A surface that mixes nonpolar side chains with positively charged ones poses an awkward chemical problem. A binder must shield the first kind from water without burying the second unpartnered, and must do so across both strands and loops. The target here, a peptide ABC transporter substrate-binding protein from Cyanophyceae (possibly a single domain), presented such a surface to an antibody Fv. All structures were predicted, and every change in binding came from a computer's assessment of them rather than from experiment.

Target sequence: MLQTHIEGTPAPTVSAGHSAHPEKVRHLLFGSEAALQQVIQTLHVLGYAEVNHWTKPLPTGRPGEVMRILTRHLMVE

Starting Fv: VH: QVQLVESGGGLIQPGGSLRLSCAVSGFDFSLYAMTWVRQAPGKGLEWVSVIYFGGYAYYADSVVGRFTISRDNSKNTLYLQMNSLRAEDTAVYYCASSDSPFGVDQHLDYWGQGTLVTVSS VL: DIQMTQSPSTLSASVGDRVTITCRASQSISNELAWYQQKPGKAPKLLIYDASSLQSGVPSRFSGSGSGTEFTLTISSLQPDDFATYYCQQYLINTPITFGQGTKVDIK

In silico complex, binder last:
Amino acid sequence: MLQTHIEGTPAPTVSAGHSAHPEKVRHLLFGSEAALQQVIQTLHVLGYAEVNHWTKPLPTGRPGEVMRILTRHLMVE
Amino acid sequence: QVQLVESGGGLIQPGGSLRLSCAVSGFDFSLYAMTWVRQAPGKGLEWVSVIYFGGYAYYADSVVGRFTISRDNSKNTLYLQMNSLRAEDTAVYYCASSDSPFGVDQHLDYWGQGTLVTVSS
Amino acid sequence: DIQMTQSPSTLSASVGDRVTITCRASQSISNELAWYQQKPGKAPKLLIYDASSLQSGVPSRFSGSGSGTEFTLTISSLQPDDFATYYCQQYLINTPITFGQGTKVDIK
């Protein structure tokens, strides 16, 4: 009978009292539409979030300023 | 203590107009998105509109073009201007808000008591 | 728009029963789901947000679970105060808010 092992990989460790869990992270960006688009594009290129996961630009009431929101659930150890 | 108090409901004929108000206290109104939700008699909850702290608004398809949400941050008051009213607009209208600022989360922690709008011939 | 479908539409239960209500979304909403309780003549009351987080002041017999498209509200031991109508609500970013049609919990 053939037994398969991943050589050099330690066994998973169970941490006392805590395990990895999802946490909600709310991201708010404030700036011009153009500047926020550049940030969102950069985060997309880095693989952090899809462009369409952000809200459309939401005017803040200050001239030329918008807000955009992204909500993610990240696994935290 | 957070309080939301709606007013301005009543009986109106089809095609008429009403303006609802919601007086808000107990938090910094200017930082929060504000929401209208309605409930027809014996029916479920229906989202109507939201306005963000900077004044940008979204509407349900059933009311877009007829209803206008607005806010006066100096008076801590939310409004809903309802024009071209129809029988199907008959409902209790609630104002509501999340305890999360800026409209980040849209779960609705605070609700008013509601105001009844009846649209009937 | 994202349709939210609750089941059952009504149920009858006795004090002490374990009650389970389900809510299904027409597309994934991650964990962006809330549960509300509503009694006749009253505004809805938030019970659960983010699918499983208990709102402050809500009894621990209420719990929520699920993610993606299927969600469950559980009342572990029904109390007299729990006879009400329950609604789920999705709030996925960039979508219009929608509610389930409601589940009425009646005394058996």

Residues were numbered sequentially along each chain, not by an antibody convention. Each mutant was built from, and compared with, the working design, meaning the best obtained up to that point.

## Heavy-chain 102 and light-chain 94

The first mutant changed heavy-chain phenylalanine 102 to tyrosine in CDR-H3 and light-chain asparagine 94 to leucine in CDR-L3. The original contacts were unknown, because the starting Fv could not be placed reliably. The pair was predicted to be helpful and gave the new working design. Heavy-chain Tyr102 lay against the target's Leu28, Phe30 and Met67, while light-chain Leu94 met its Thr55 and Leu58. Both plausibly buried nonpolar surface, although their contributions could not be separated.

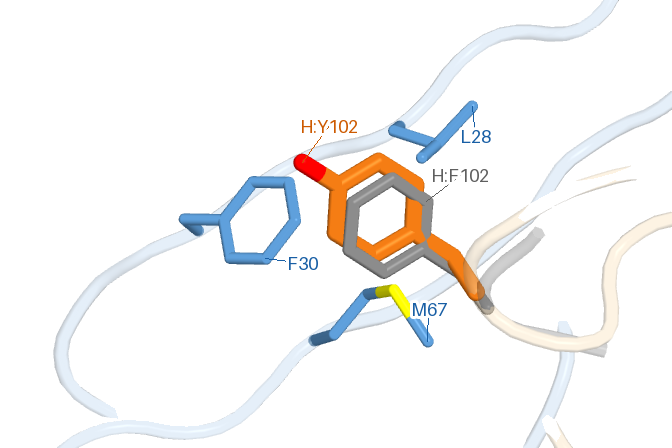
Heavy-chain phenylalanine 102 to tyrosine beside target Leu28, Phe30 and Met67, with the old side chain gray, the new one orange and target residues blue. Each close-up shows one of several predicted models, with close polar atoms joined by dashes; some don't hold up in repeat predictions, and the text doesn't count them.

## Heavy-chain 52 and 56

In CDR-H2, heavy-chain tyrosine 52 to glycine was combined with tyrosine 56 to proline. The former tyrosine had touched the target's Leu58; the latter had hydrogen-bonded to its Lys56 and rested on Lys56, Leu58 and Pro59. The mutant was a poorer predicted binder, with no dependable placement. Removing both rings probably left this target loop unsupported.

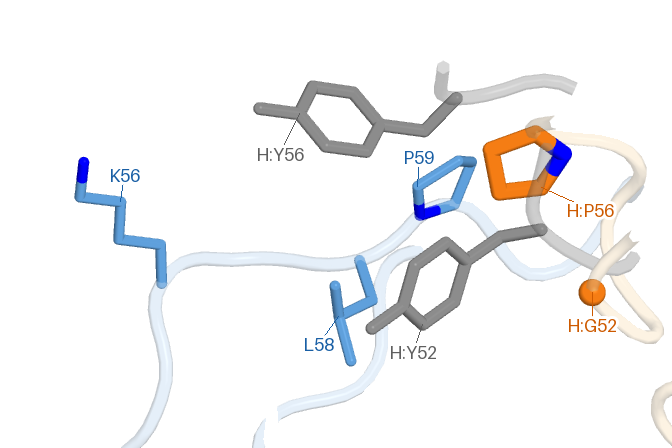
Heavy-chain tyrosine 52 to glycine and tyrosine 56 to proline, with target Lys56, Leu58 and Pro59.

## Heavy-chain 104 and 105

Heavy-chain valine 104 to tyrosine accompanied aspartate 105 to tryptophan in CDR-H3. The valine had contacted the target's Arg26, Leu28 and Ile69, and the aspartate had formed salt bridges with its Lys24 and Arg26. Together the mutations were predicted to destabilize the complex. The binding geometry became uncertain, perhaps through lost charge pairing, crowding by the large rings, or both.

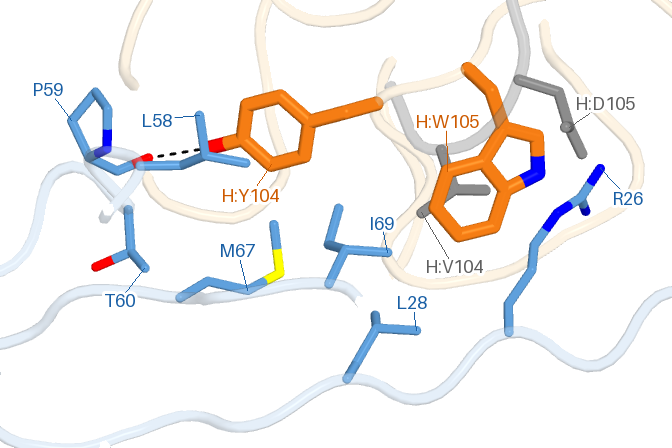
Heavy-chain valine 104 to tyrosine and aspartate 105 to tryptophan, with target residues including Arg26, Leu28 and Ile69.

## Heavy-chain 54 and light-chain 30

Heavy-chain glycine 54 to arginine was paired with light-chain serine 30 to alanine. The glycine, in CDR-H2, had grazed the target's Pro59, Thr60 and Gly61, and the serine, in CDR-L1, had hydrogen-bonded to its His73. A large predicted loss followed, and no convincing complex emerged. Arginine may have lacked room beside the loop, while alanine could not supply the serine's hydroxyl.

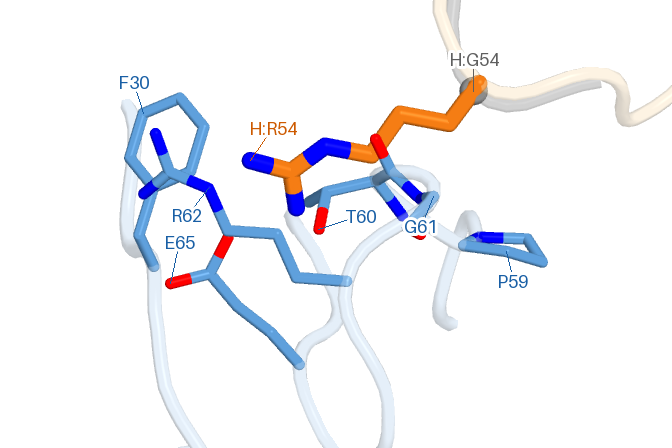
Heavy-chain glycine 54 to arginine, laid onto the earlier design's pose, near target Pro59, Thr60, Gly61 and Arg62.

## Light-chain 52

Light-chain serine 52 to phenylalanine altered a CDR-L2 residue that had made no persistent contact with the target. This was predicted to be advantageous and was carried forward. The new ring rested on the target's His21, apparently extending the interface to a loop residue beyond the serine's reach.

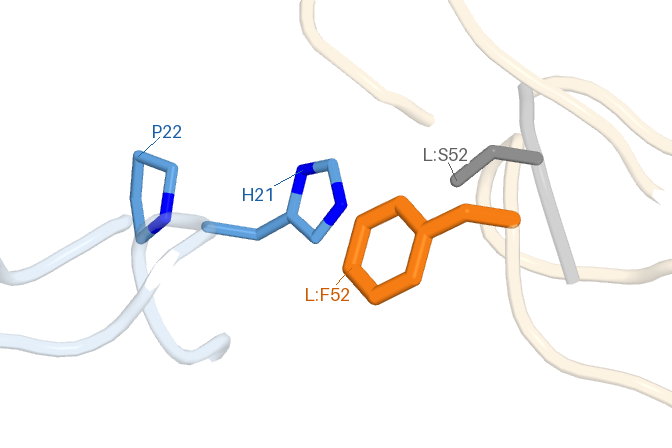
Light-chain serine 52 to phenylalanine, with target His21 and Pro22.

## Heavy-chain 54 and light-chain 31

Heavy-chain glycine 54 to glutamine, beside the target's Pro59 to Gly61, came with light-chain asparagine 31 to glutamine, where the asparagine had touched the target's His73. The combination was predicted to be severely damaging. Heavy-chain Gln54 hydrogen-bonded to the backbone of target Pro59, light-chain Gln31 kept the histidine contact, and light-chain Ile93 reached target Ile69. However, heavy-chain Tyr52 lost target Leu58 and heavy-chain Tyr56 lost target Lys56, suggesting that the new bond came at the price of displacing CDR-H2.

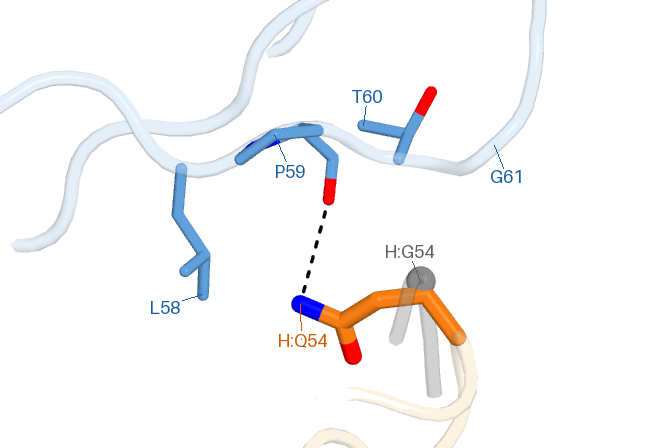
Heavy-chain glycine 54 to glutamine, with target Leu58, Pro59, Thr60 and Gly61.

## Heavy-chain 102

Heavy-chain tyrosine 102 to valine shortened the residue lying on the target's Leu28, Phe30 and Met67. The result was a much poorer predicted binder that could not be positioned with confidence. Valine presumably could not cover the patch as the broad ring had.

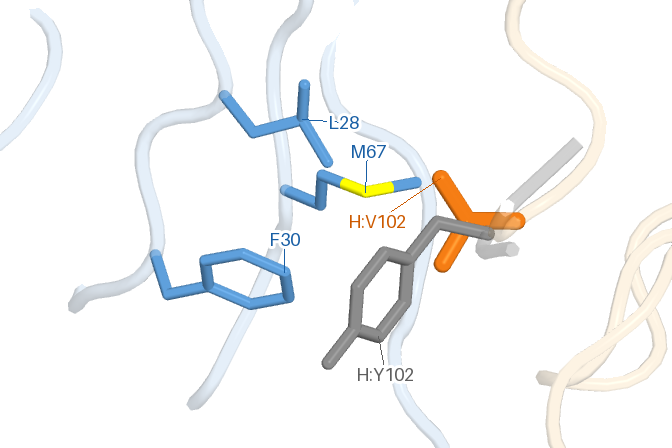
Heavy-chain tyrosine 102 to valine, with target Leu28, Phe30 and Met67.

## Light-chain 30 and 52

Light-chain serine 30 to tyrosine and phenylalanine 52 to serine replaced a hydrogen-bond partner of the target's His73 and the ring on its His21. This mutant was predicted to be harmful. Light-chain Tyr30 touched the target's His73 without the bond, and the His21 contact vanished. Light-chain Glu32 and Ile93 gained contacts, but light-chain Leu94 left target Leu58. Reversing the earlier phenylalanine mutation probably explained at least part of the decline.

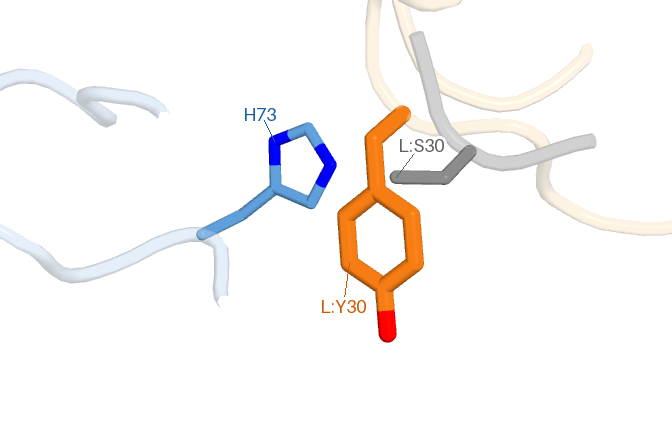
Light-chain serine 30 to tyrosine, with target His73.

## Heavy-chain 54

Heavy-chain glycine 54 to glutamate was made alone, at the glancing contact with the target's Pro59, Thr60 and Gly61. It was predicted to destabilize the complex greatly, and the arrangement of the partners was unresolved. Since both charges had now fared badly here, limited space or a backbone shape requiring glycine seemed likelier than an electrostatic cause.

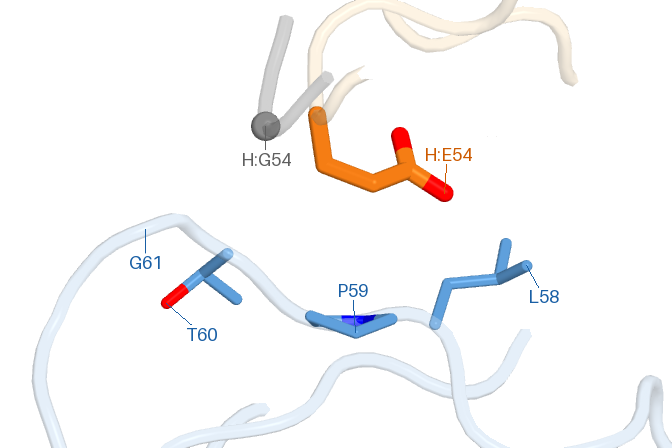
Heavy-chain glycine 54 to glutamate, with target Leu58, Pro59, Thr60 and Gly61.

## Heavy-chain 52 and 53

Heavy-chain tyrosine 52 to phenylalanine was joined by phenylalanine 53 to isoleucine. The tyrosine had touched the target's Leu58, and the phenylalanine its Thr60 and Met67. The pair brought a predicted gain and entered the working design. Heavy-chain Phe52 retained target Leu58, while heavy-chain Ile53 kept only target Thr60. These contacts did not explain the improvement, though slightly smaller nonpolar side chains may have fitted more comfortably.

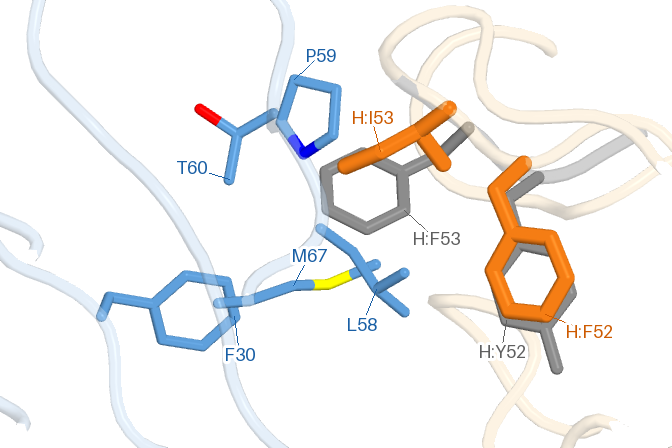
Heavy-chain tyrosine 52 to phenylalanine and phenylalanine 53 to isoleucine, with target residues including Leu58, Thr60 and Met67.

## Heavy-chain 104

Heavy-chain valine 104 to alanine trimmed the side chain touching the target's Arg26, Leu28 and Ile69. The mutation was predicted to be damaging. Of those target residues, alanine reached only Leu28, so it probably left space unfilled.

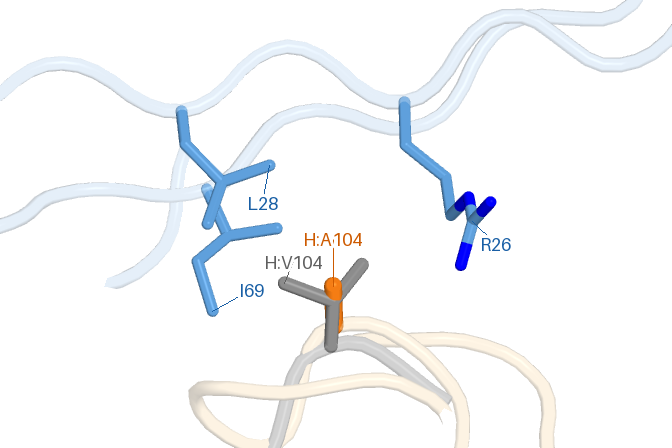
Heavy-chain valine 104 to alanine, with target Arg26, Leu28 and Ile69.

## Heavy-chain 104 again

Heavy-chain valine 104 to aspartate placed a charge against the same target residues. It was predicted to be tolerated, with essentially no change, and valine was retained. Aspartate preserved the packing and formed a salt bridge with target Arg26, which also gained a hydrogen bond to the backbone of heavy-chain Pro101; heavy-chain Ile53 reached target Met67. Meanwhile, hydrogen bonds from heavy-chain Ser100 to target Arg26 and light-chain Ser30 to target His73 disappeared. These changes may have roughly cancelled.

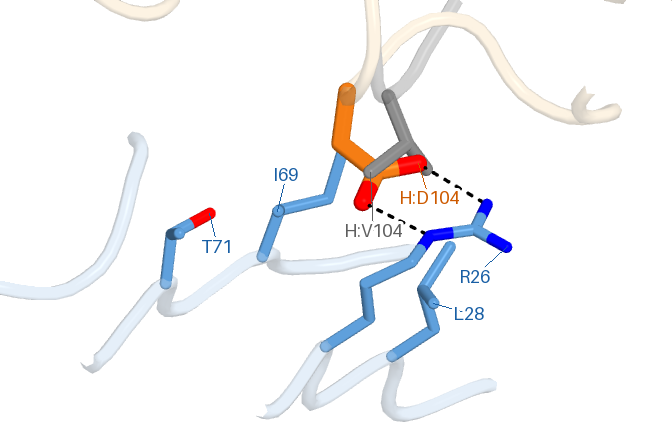
Heavy-chain valine 104 to aspartate, with target Arg26, Leu28, Ile69 and Thr71.

## Heavy-chain 54 and light-chain 94

Heavy-chain glycine 54 to serine, next to the target's Pro59 to Gly61, was combined with light-chain leucine 94 to histidine, where leucine had met the target's Thr55 and Leu58. The predicted loss was large, and no trustworthy binding mode remained. Even serine may have been too much at the glycine position, but the more polar histidine could also have been responsible.

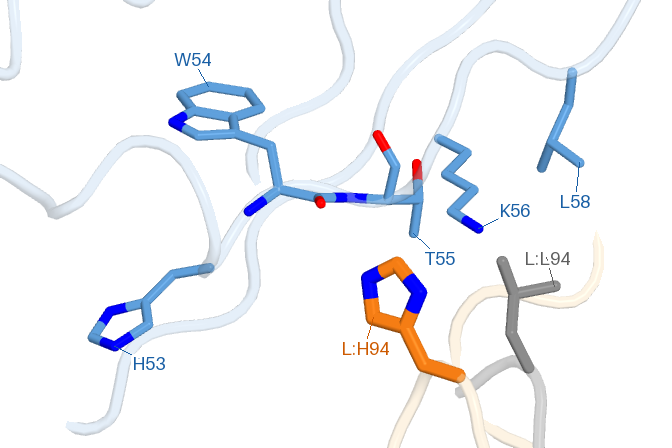
Light-chain leucine 94 to histidine, with target residues including Thr55, Lys56 and Leu58.

## Heavy-chain 102 again

Heavy-chain tyrosine 102 to leucine replaced a ring that now lay on the target's Leu28 and Phe30. This was predicted to be very harmful and left the placement in doubt. Taken with the valine mutant, it suggested that nonpolar character was insufficient without tyrosine's flat ring, reach or hydroxyl.

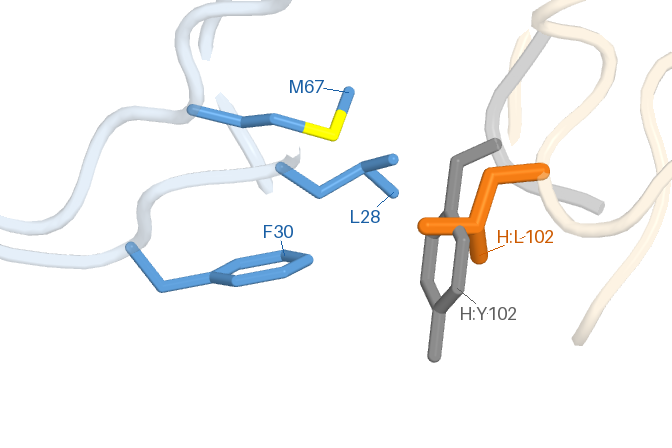
Heavy-chain tyrosine 102 to leucine, with target Leu28, Phe30 and Met67.

## Light-chain 31 and 91

Light-chain asparagine 31 to isoleucine was made with tyrosine 91 to glutamate in CDR-L3. The asparagine had touched the target's His73, and the tyrosine had only brushed its Lys24. The mutant was a better predicted binder and became the working design. Both new residues kept those contacts, while heavy-chain Ile53, heavy-chain Asp105 and light-chain Glu32 gained packing on target Met67, Arg26 and His73, respectively. Isoleucine may have covered the histidine better, and glutamate may have felt the lysine's charge without a salt bridge, but neither was tested alone.

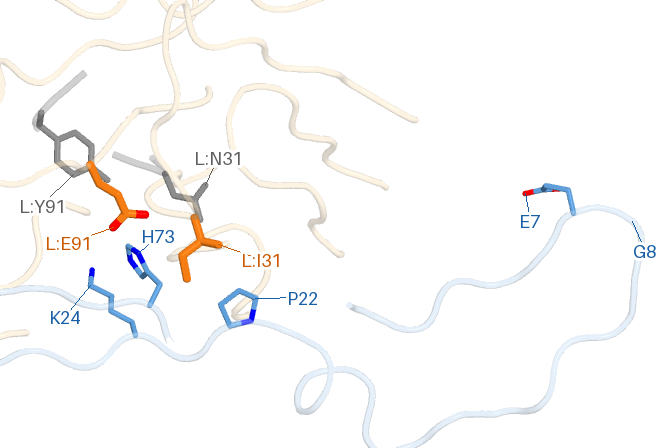
Light-chain asparagine 31 to isoleucine and tyrosine 91 to glutamate, with target residues including Lys24 and His73.

## Heavy-chain 54 again

Heavy-chain glycine 54 to histidine introduced a ring where the binder had skimmed the target's Pro59, Thr60 and Gly61. It was predicted to be highly damaging, and no reliable complex was obtained. Like the other replacements here, it was consistent with a tight approach or backbone geometry suited to glycine.

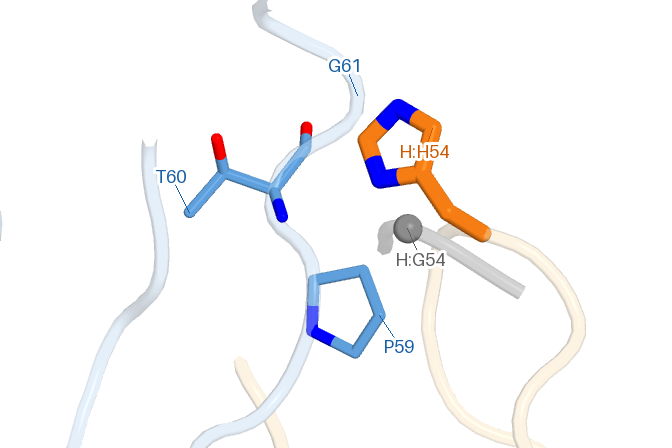
Heavy-chain glycine 54 to histidine, with target Pro59, Thr60 and Gly61.

## The resulting interface

The best design carried heavy-chain Phe52, Ile53 and Tyr102 with light-chain Ile31, Phe52, Glu91 and Leu94. It was a far better predicted binder than the starting Fv, and its interface was modelled with confidence.

Final Fv: VH: QVQLVESGGGLIQPGGSLRLSCAVSGFDFSLYAMTWVRQAPGKGLEWVSVIFIGGYAYYADSVVGRFTISRDNSKNTLYLQMNSLRAEDTAVYYCASSDSPYGVDQHLDYWGQGTLVTVSS VL: DIQMTQSPSTLSASVGDRVTITCRASQSISIELAWYQQKPGKAPKLLIYDAFSLQSGVPSRFSGSGSGTEFTLTISSLQPDDFATYYCQQELILTPITFGQGTKVDIK

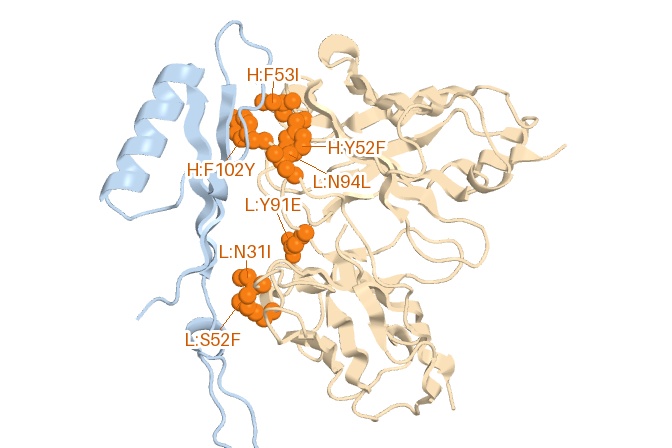
The final complex, with the target pale blue, the binder pale orange and side chains differing from the start shown as orange spheres.

On the target's strands, the predictions favored tyrosine at heavy-chain 102 over Leu28, Phe30 and Met67, and a valine-sized residue at heavy-chain 104 against Leu28 and Ile69. The target's Lys24 and Arg26 were met by carboxylates: heavy-chain Asp105 paired with both, and light-chain Glu32 and Asp50 with the lysine. Light-chain Ser30 and Glu32 hydrogen-bonded to target His73, with light-chain Ile31 packed alongside.

On the target's loops, the predictions favored a phenylalanine at light-chain 52 against His21, and largely nonpolar cover from Thr55 to Thr60, supplied by heavy-chain Phe52, Ile53 and Tyr56 and light-chain Ile93 and Leu94. They argued against stripping the rings from heavy-chain 52 and 56 together, enlarging heavy-chain 104 and 105 together, shrinking heavy-chain 104 to alanine, or substituting aliphatic residues at heavy-chain 102. Most consistently, they favored keeping glycine at heavy-chain 54, where every mutant that added a side chain suffered a large predicted loss.